# A helical minibinder against a Herpetosiphon NUDIX hydrolase

The binder covers a surface of the Herpetosiphon NUDIX hydrolase made of helices near the C-terminus and the loops beside them, where nonpolar side chains mix with amides and charged groups. The starting design, a 94-residue minibinder, meets it with helices 2 and 3. All structures and binding outcomes here are computed predictions, with no measured affinities behind them.

Target sequence: MATLRHTRYQVAIMDHDCLLLIRFASATTTFWLLPGGGREPDESENDCLIREAWEELGVRIVVEGLILHQQDQPDQTYQAFKTYRCRIIEGTPQPGYETINPNDPSAGIVEVGWVDLTAPETWPALIVNNLYTFKLLQQLRQSLGYV

Starting binder: MKKKDLEEVVELILEAFAEKEDDLESLDINDSSDFREVVQYMNAALGYVKEEKGLSLKEFEKLQDFFSDNISSFFEDGKFSFEILEKKLRKLTE

This is the structural model for those sequences.
């Protein structure tokens, strides 16, 4: 079934002041991002977030609420991004076996990591130098009350 | 940032992009792999400028915002345009 490509639904899992990120890697690129993806046909937003967390992290979550909605973002796959605060109710996050990009089967999640939202000066260069990830994290800090 | 320092930053960015002008202008914005390659190079170039000029996070964030806010406009007919990038960057110093 084709994935709906208008909106990327993103999972924001917090442990104290730290936010969970995944690192995607392919033959040509690597970058950190929030876990997430597009809805499948007939899938609710909540079910999408729960499925993506299971597939990408191997955890079960509850969705607590929308914390950021970004529209008109320059992306070739998605036109909008919705980020939801979520909480793990079962499991320990680890890279999932399936990060399906049909256009690059070698691509996948290779790492799970945490960034301290109180201390952007401690963030790795790969995050700080990424136009989209760094901006997303600063917007999340604002939405979550860190700024 | 002081205007003089901003002018130096802009010139360094333009030098970085000029070194890869032909490669970047061969990429198709409508190909998702090519678009990500352009973004990845932009990330690397800005990171280089941040280190070379010792930019604060706040100063660096402003440059990143400029690029993210304008990235679609740097393409003409689906191809990256150094000329458009240069015009828009130089406007920051005016």
């Amino acid at each position: 079934m084709a994935t709906l490509r208008h909106t990327r639904y993103q999972v924001a899992i917090m442990d104290h002041d730290c936010l969970l990120l995944i690192r995607f890697a392919s033959a040509t690129t690597t970058f950190w991002l929030l876990p997430g993806g597009g809805r499948e046909p007939d899938e609710s937003e909540n079910d999408c977030l729960i499925r993506e967390a299971w597939e990408e992290l191997g955890v079960r979550i509850v969705v607590e609420g929308l914390i950021l909605h970004q529209q008109d973002q320059p992306d070739q796959t998605y036109q909008a991004f919705k980020t939801y605060r979520c909480r793990i109710i079962e499991g320990t996050p680890q890279p999932g076996y399936e990060t399906i990009n049909p256009n690059d089967p070698s691509a996948g999640i290779v790492e799970v990591g945490w960034v301290d939202l109180t201390a952007p000066e401690t963030w790795p260069a790969l995050i700080v130098n990424n136009l989209y990830t760094f901006k997303l994290l600063q917007q999340l800090r604002q939405s979550l009350g860190y700024v | 940032m002081k205007k003089k320092d901003l002018e130096e930053v802009v010139e360094l960015i333009l030098e970085a992009f000029a070194e890869k002008e032909d490669d970047l202008e061969s990429l198709d914005i409508n190909d998702s792999s090519d678009f990500r390659e352009v973004v990845q190079y932009m990330n690397a170039a800005l990171g280089y400028v941040k280190e070379e000029k010792g930019l604060s996070l706040k100063e660096f964030e402003k440059l990143q915002d400029f690029f993210s806010d304008n990235i679609s406009s740097f393409f003409e007919d689906g191809k990256f345009s150094f000329e458009i990038l240069e015009k828009k960057l130089r406007k920051l110093t005016e």

Each variant is built on the current lead, initially the starting design. Edited residues always belong to the binder.

## The target's outer loops

The first edit is Ser32 to Glu, in helix 2, where the serine grazes target Gln76. Taken alone, this variant is predicted to bind far less tightly than the current lead, and it is dropped. It has no reliable modelled placement; a longer, charged side chain may be hard to fit beside this loop.

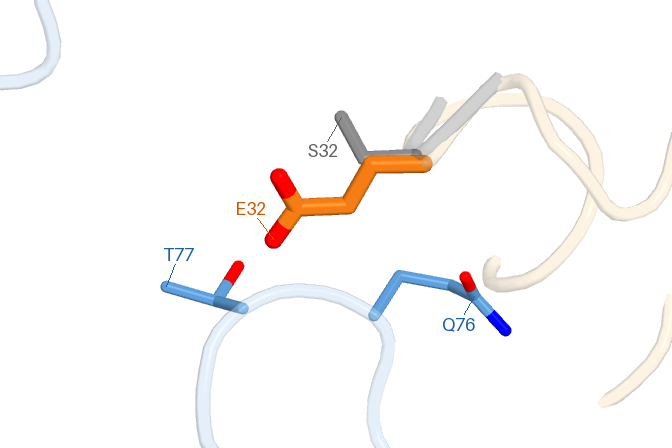
Ser32 to Glu overlaid on the earlier pose near target Gln76 and Thr77, with the old side chain gray, the new one orange and target residues blue. Dashes in these pictures mark polar contacts in a single prediction; the text counts only contacts that most of the models share.

Ser72 to Lys changes a helix 3 residue that brushes target Pro74. The edit renders the binder much less potent in the prediction, so serine stays. The docking becomes uncertain, perhaps because lysine crowds the loop.

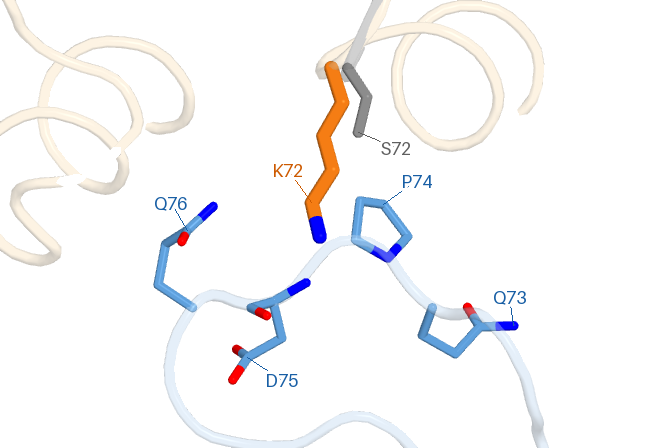
Ser72 to Lys on the earlier pose, beside target Gln73 to Gln76.

Arg36 to Lys comes paired with Glu61 to Leu. Arg36 lightly touches target Phe31 and Thr77, while Glu61 rests against target Phe134 and Gln138 and hydrogen-bonds to the latter. The pair pushes predicted binding sharply downward and is discarded. Leucine cannot make that hydrogen bond, but this variant cannot separate the two edits.

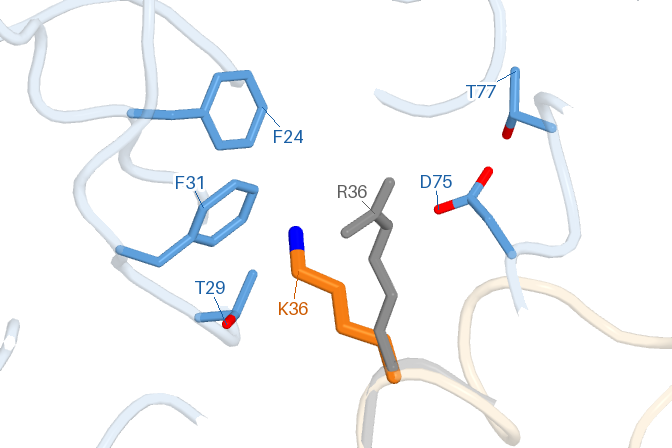
Arg36 to Lys on the earlier pose, with target Phe24, Thr29, Phe31, Asp75 and Thr77.

## Helix 2 and the stretch around target Asn130

Asn43 to Gln lengthens a side chain that lies against target Asn129 and Asn130 and hydrogen-bonds to the backbone of target Leu131. This variant is predicted to bind more tightly, and it becomes the current lead. Gln43 keeps those contacts and also packs against Leu131. The extra methylene probably lets the amide hold its bond while covering more nonpolar surface. In exchange, binder Met42 and Leu46 ease off Leu131, and binder Gln40 loses its packing against target Thr29.

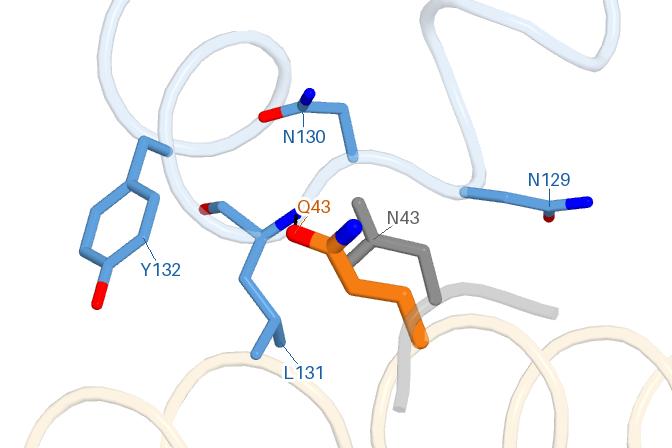
Asn43 to Gln beside target Asn129, Asn130, Leu131 and Tyr132.

Gly47 to Leu adds a large side chain where the binder just reaches target Asn129. It renders the binder far less potent in the model and is rejected. No dependable complex emerges, plausibly because the gap is too narrow for leucine.

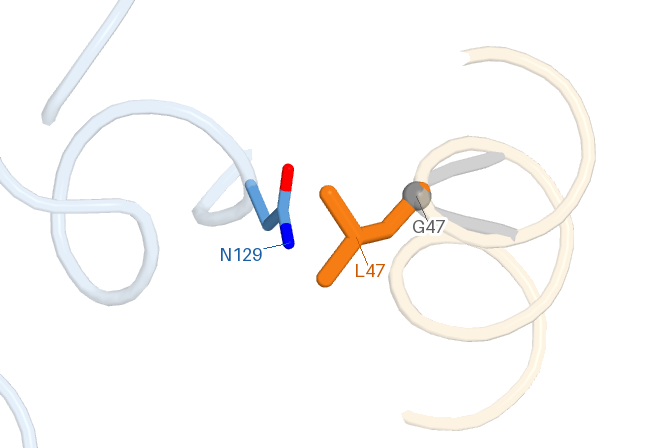
Gly47 to Leu on the earlier pose, facing target Asn129.

Gln43 to Leu and Leu57 to Thr come together. Gln43 bonds to the target's Leu131 backbone, and Leu57 sits against target Pro120, Glu121 and Phe134. Together they drive expected binding steeply downward, so neither is kept. One removes a hydrogen-bonding amide and the other shrinks a nonpolar contact; either could be responsible.

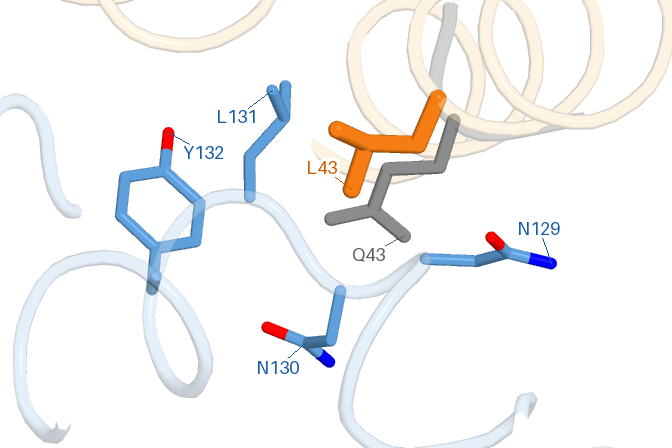
Gln43 to Leu on the earlier pose, along target Asn129 to Tyr132.

## The patch around target Phe134 and the helix 2 flank

Glu61 to Leu now appears by itself, replacing the contact with target Phe134 and Gln138. Taken alone, it is expected to bind far less tightly than the current lead, and glutamate stays. The binder finds no convincing position. Leucine could in principle pack against a phenyl ring, so the missing bond to Gln138 is the likelier cause.

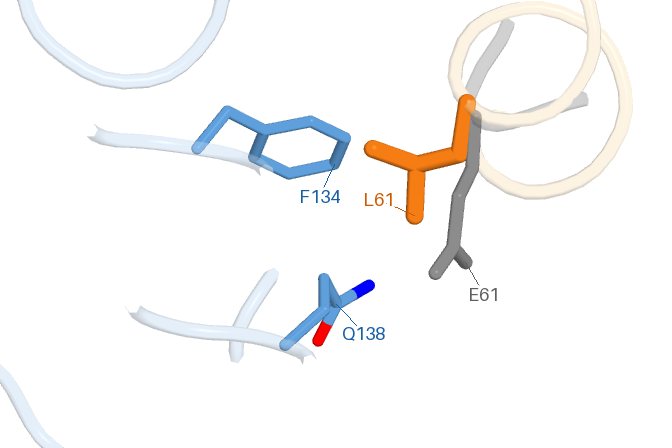
Glu61 to Leu on the earlier pose, near target Phe134 and Gln138.

Arg36 to Lys also appears singly; in the current lead, the arginine has no persistent target contact. The edit renders the binder much less potent by prediction and is set aside. The charge is preserved, and the contacts do not explain the loss. Each half of the earlier pair is thus unfavorable on its own.

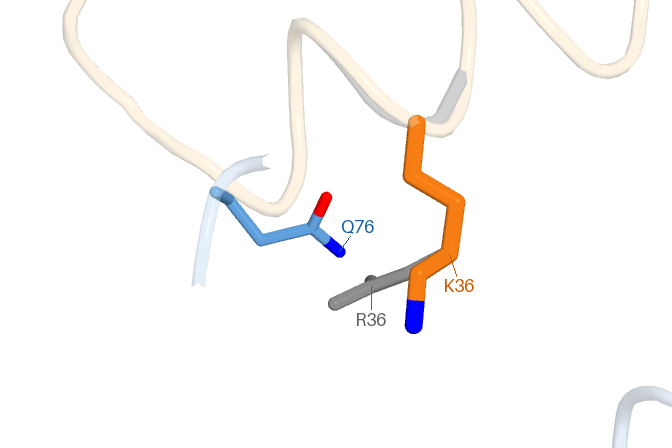
Arg36 to Lys on the earlier pose, near target Gln76.

Lys50 to Gly is combined with Leu57 to Met. Lys50 skims target Val128, and Leu57 covers target Pro120, Glu121 and Phe134. The combination pushes computed binding far downward and is dropped. Glycine may loosen helix 2, or flexible methionine may fit the patch poorly, but neither effect is isolated.

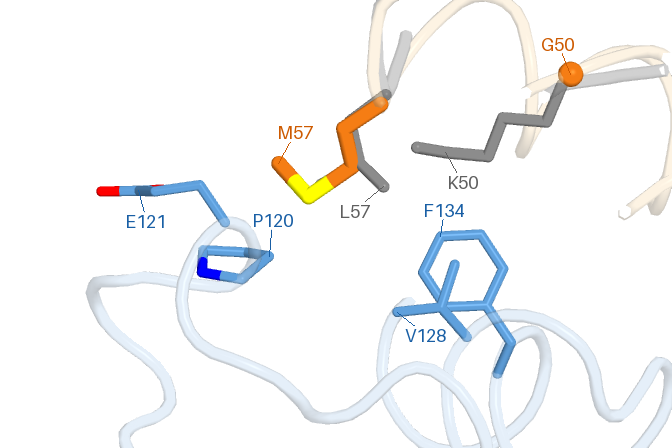
Leu57 to Met and Lys50 to Gly on the earlier pose, with target Pro120, Glu121, Val128 and Phe134.

Leu57 to Val changes only the residue on that patch. This variant is predicted to bind far less tightly, so leucine remains. Its placement is unreliable. Valine is shorter and less suited to a helix, and since the threonine and methionine variants also fare badly, leucine's particular shape may matter more than nonpolar character alone.

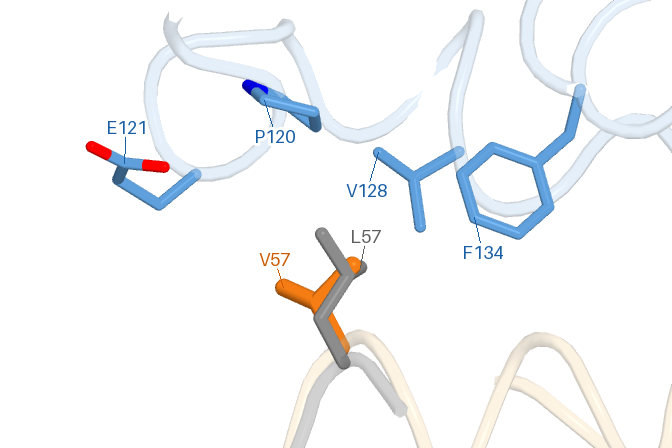
Leu57 to Val on the earlier pose, with target Pro120, Glu121, Val128 and Phe134.

Met42 to Ile accompanies Glu61 to Ala. Met42 has only a glancing contact with target Leu131, whereas Glu61 bonds to target Gln138. The edits render the binder far less potent in the model and are not retained. Losing that bond again is a plausible cause, though isoleucine may contribute.

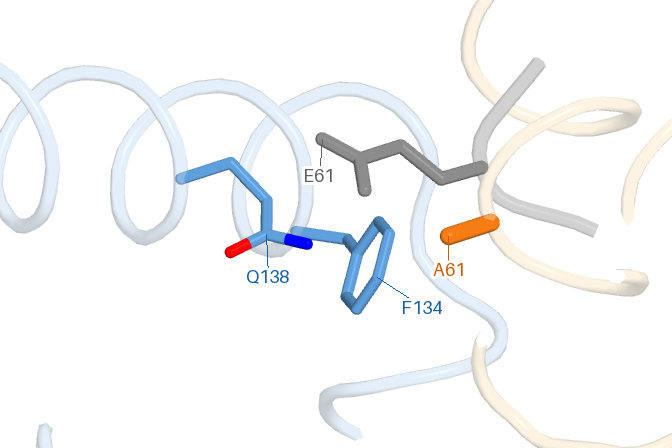
Glu61 to Ala beside target Phe134 and Gln138.

## The binder's periphery and the surface around target Leu131

Ser56 to Thr alters a binder loop residue with no lasting target contact. Basically, it pushes predicted binding upward, and the variant becomes the current lead. Threonine makes no steady contact either, so the interface offers no explanation. An effect on the start of helix 3, next to Leu57, is conceivable.

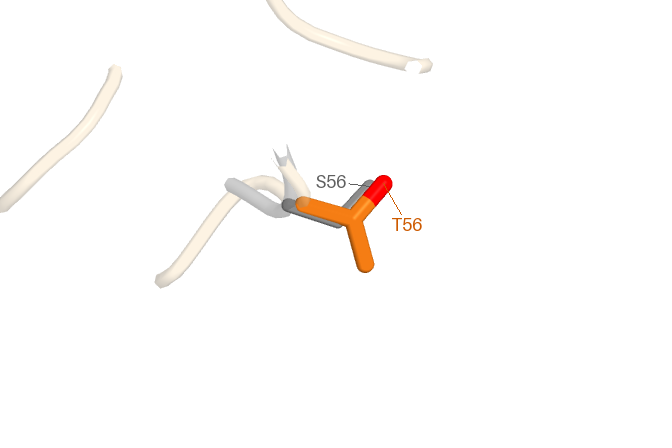
Ser56 to Thr, with no target residue close enough to draw.

Gly47 to Ala is paired with Ser68 to Val. The glycine just reaches target Asn129, and the serine hydrogen-bonds to target Lys135. This variant is expected to bind more tightly than the current lead, and both edits are carried forward. Ala47 now packs against Asn129, and Val68 gives up the hydrogen bond to lie against target Leu131 and Lys135. Binder Gln43 loses its packing with Asn129, as does binder Gln64 with target Phe134. A methyl group may fill a gap too small for leucine, and valine suits the nonpolar parts of its new neighbors, but the credit cannot be divided.

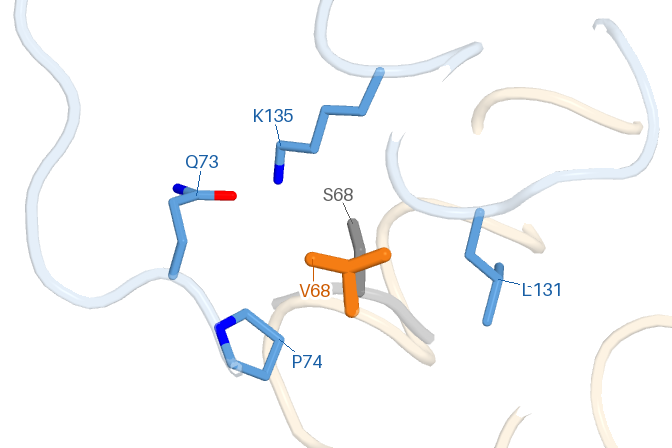
Ser68 to Val among target Gln73, Pro74, Leu131 and Lys135.

Asp5 to Thr lies in helix 1, where the aspartate has no regular contact with the target. It renders the binder neither more nor less potent in the prediction, and aspartate stays. Threonine likewise stays off the target, which probably accounts for the indifference.

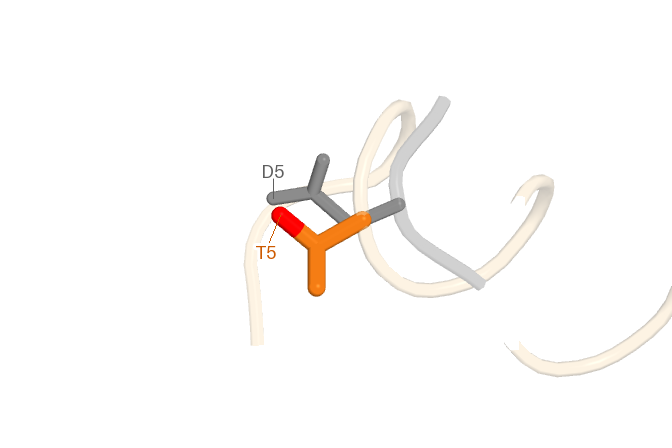
Asp5 to Thr, with no target residue within drawing range.

Phe67 to Met replaces a helix 3 ring that only grazes target Leu131. It pushes modelled binding sharply downward and is rejected. So light a contact hardly explains this; the ring may instead support the binder's own fold.

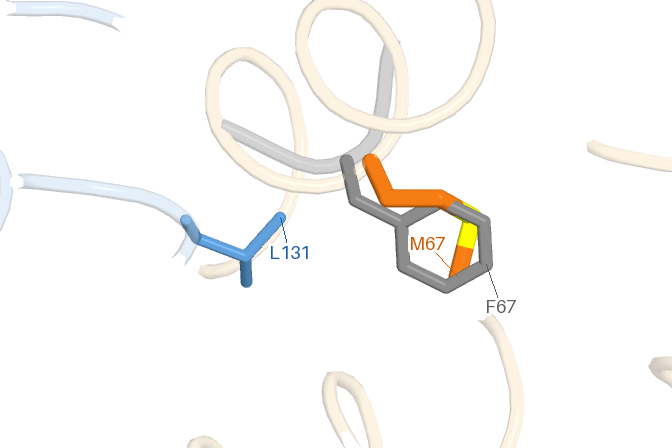
Phe67 to Met on the earlier pose, near target Leu131.

Glu61 to Ala is joined by Phe75 to Leu. Glu61 engages target Phe134 and Gln138, while Phe75, in a binder loop, has no sustained target contact. This variant is predicted to bind far less tightly, and the current lead stands. The result fits a need for the bond to Gln138, although the Phe75 edit could also do harm.

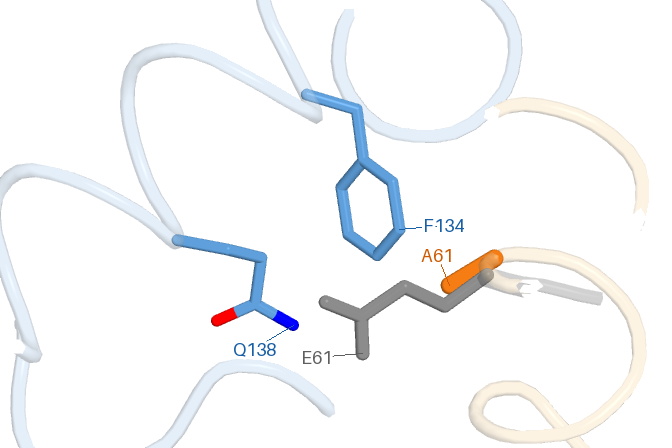
Glu61 to Ala on the earlier pose, beside target Phe134 and Gln138.

## The resulting complex

The best design carries Asn43 to Gln, Gly47 to Ala, Ser56 to Thr and Ser68 to Val. It is predicted to bind far better than the starting design, with a confidently modelled interface.

Final binder: MKKKDLEEVVELILEAFAEKEDDLESLDINDSSDFREVVQYMQAALAYVKEEKGLTLKEFEKLQDFFVDNISSFFEDGKFSFEILEKKLRKLTE

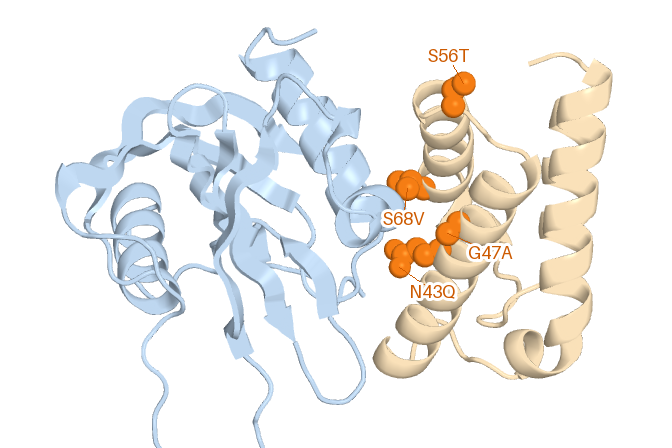
The whole final complex, with the target pale blue, the binder pale orange and side chains that differ from the start as orange spheres.

## What this target wants from a binder

The predictions favor polar anchors set among closely fitted nonpolar side chains. On helix 2, they favor Gln43, whose amide reaches the target's Leu131 backbone, and a small residue such as Ala47 against target Asn129. On helix 3, they favor Leu57 on target Pro120 and Phe134, and Glu61 bonded to target Gln138. Val68, over target Leu131 and Lys135, is favored in combination with Ala47, and Thr56 is favored despite having no steady contact.

Other contacts persist but are untested by edits. Binder Gln40 hydrogen-bonds to target Thr29, Gln64 bonds to the target's Val128 backbone, and Asp69 forms a salt bridge with target Lys135. Binder Phe35, Val39, Phe60 and Ile71 pack against target Gln76, Tyr132, Val128 and Pro74, respectively.

The predictions disfavor long charged residues at binder positions 32 and 72, leucine's bulk at 47, shortening Leu57, and nonpolar replacements for Glu61. They also favor keeping Arg36 and Phe67, showing that a residue with little target contact is not necessarily free to change.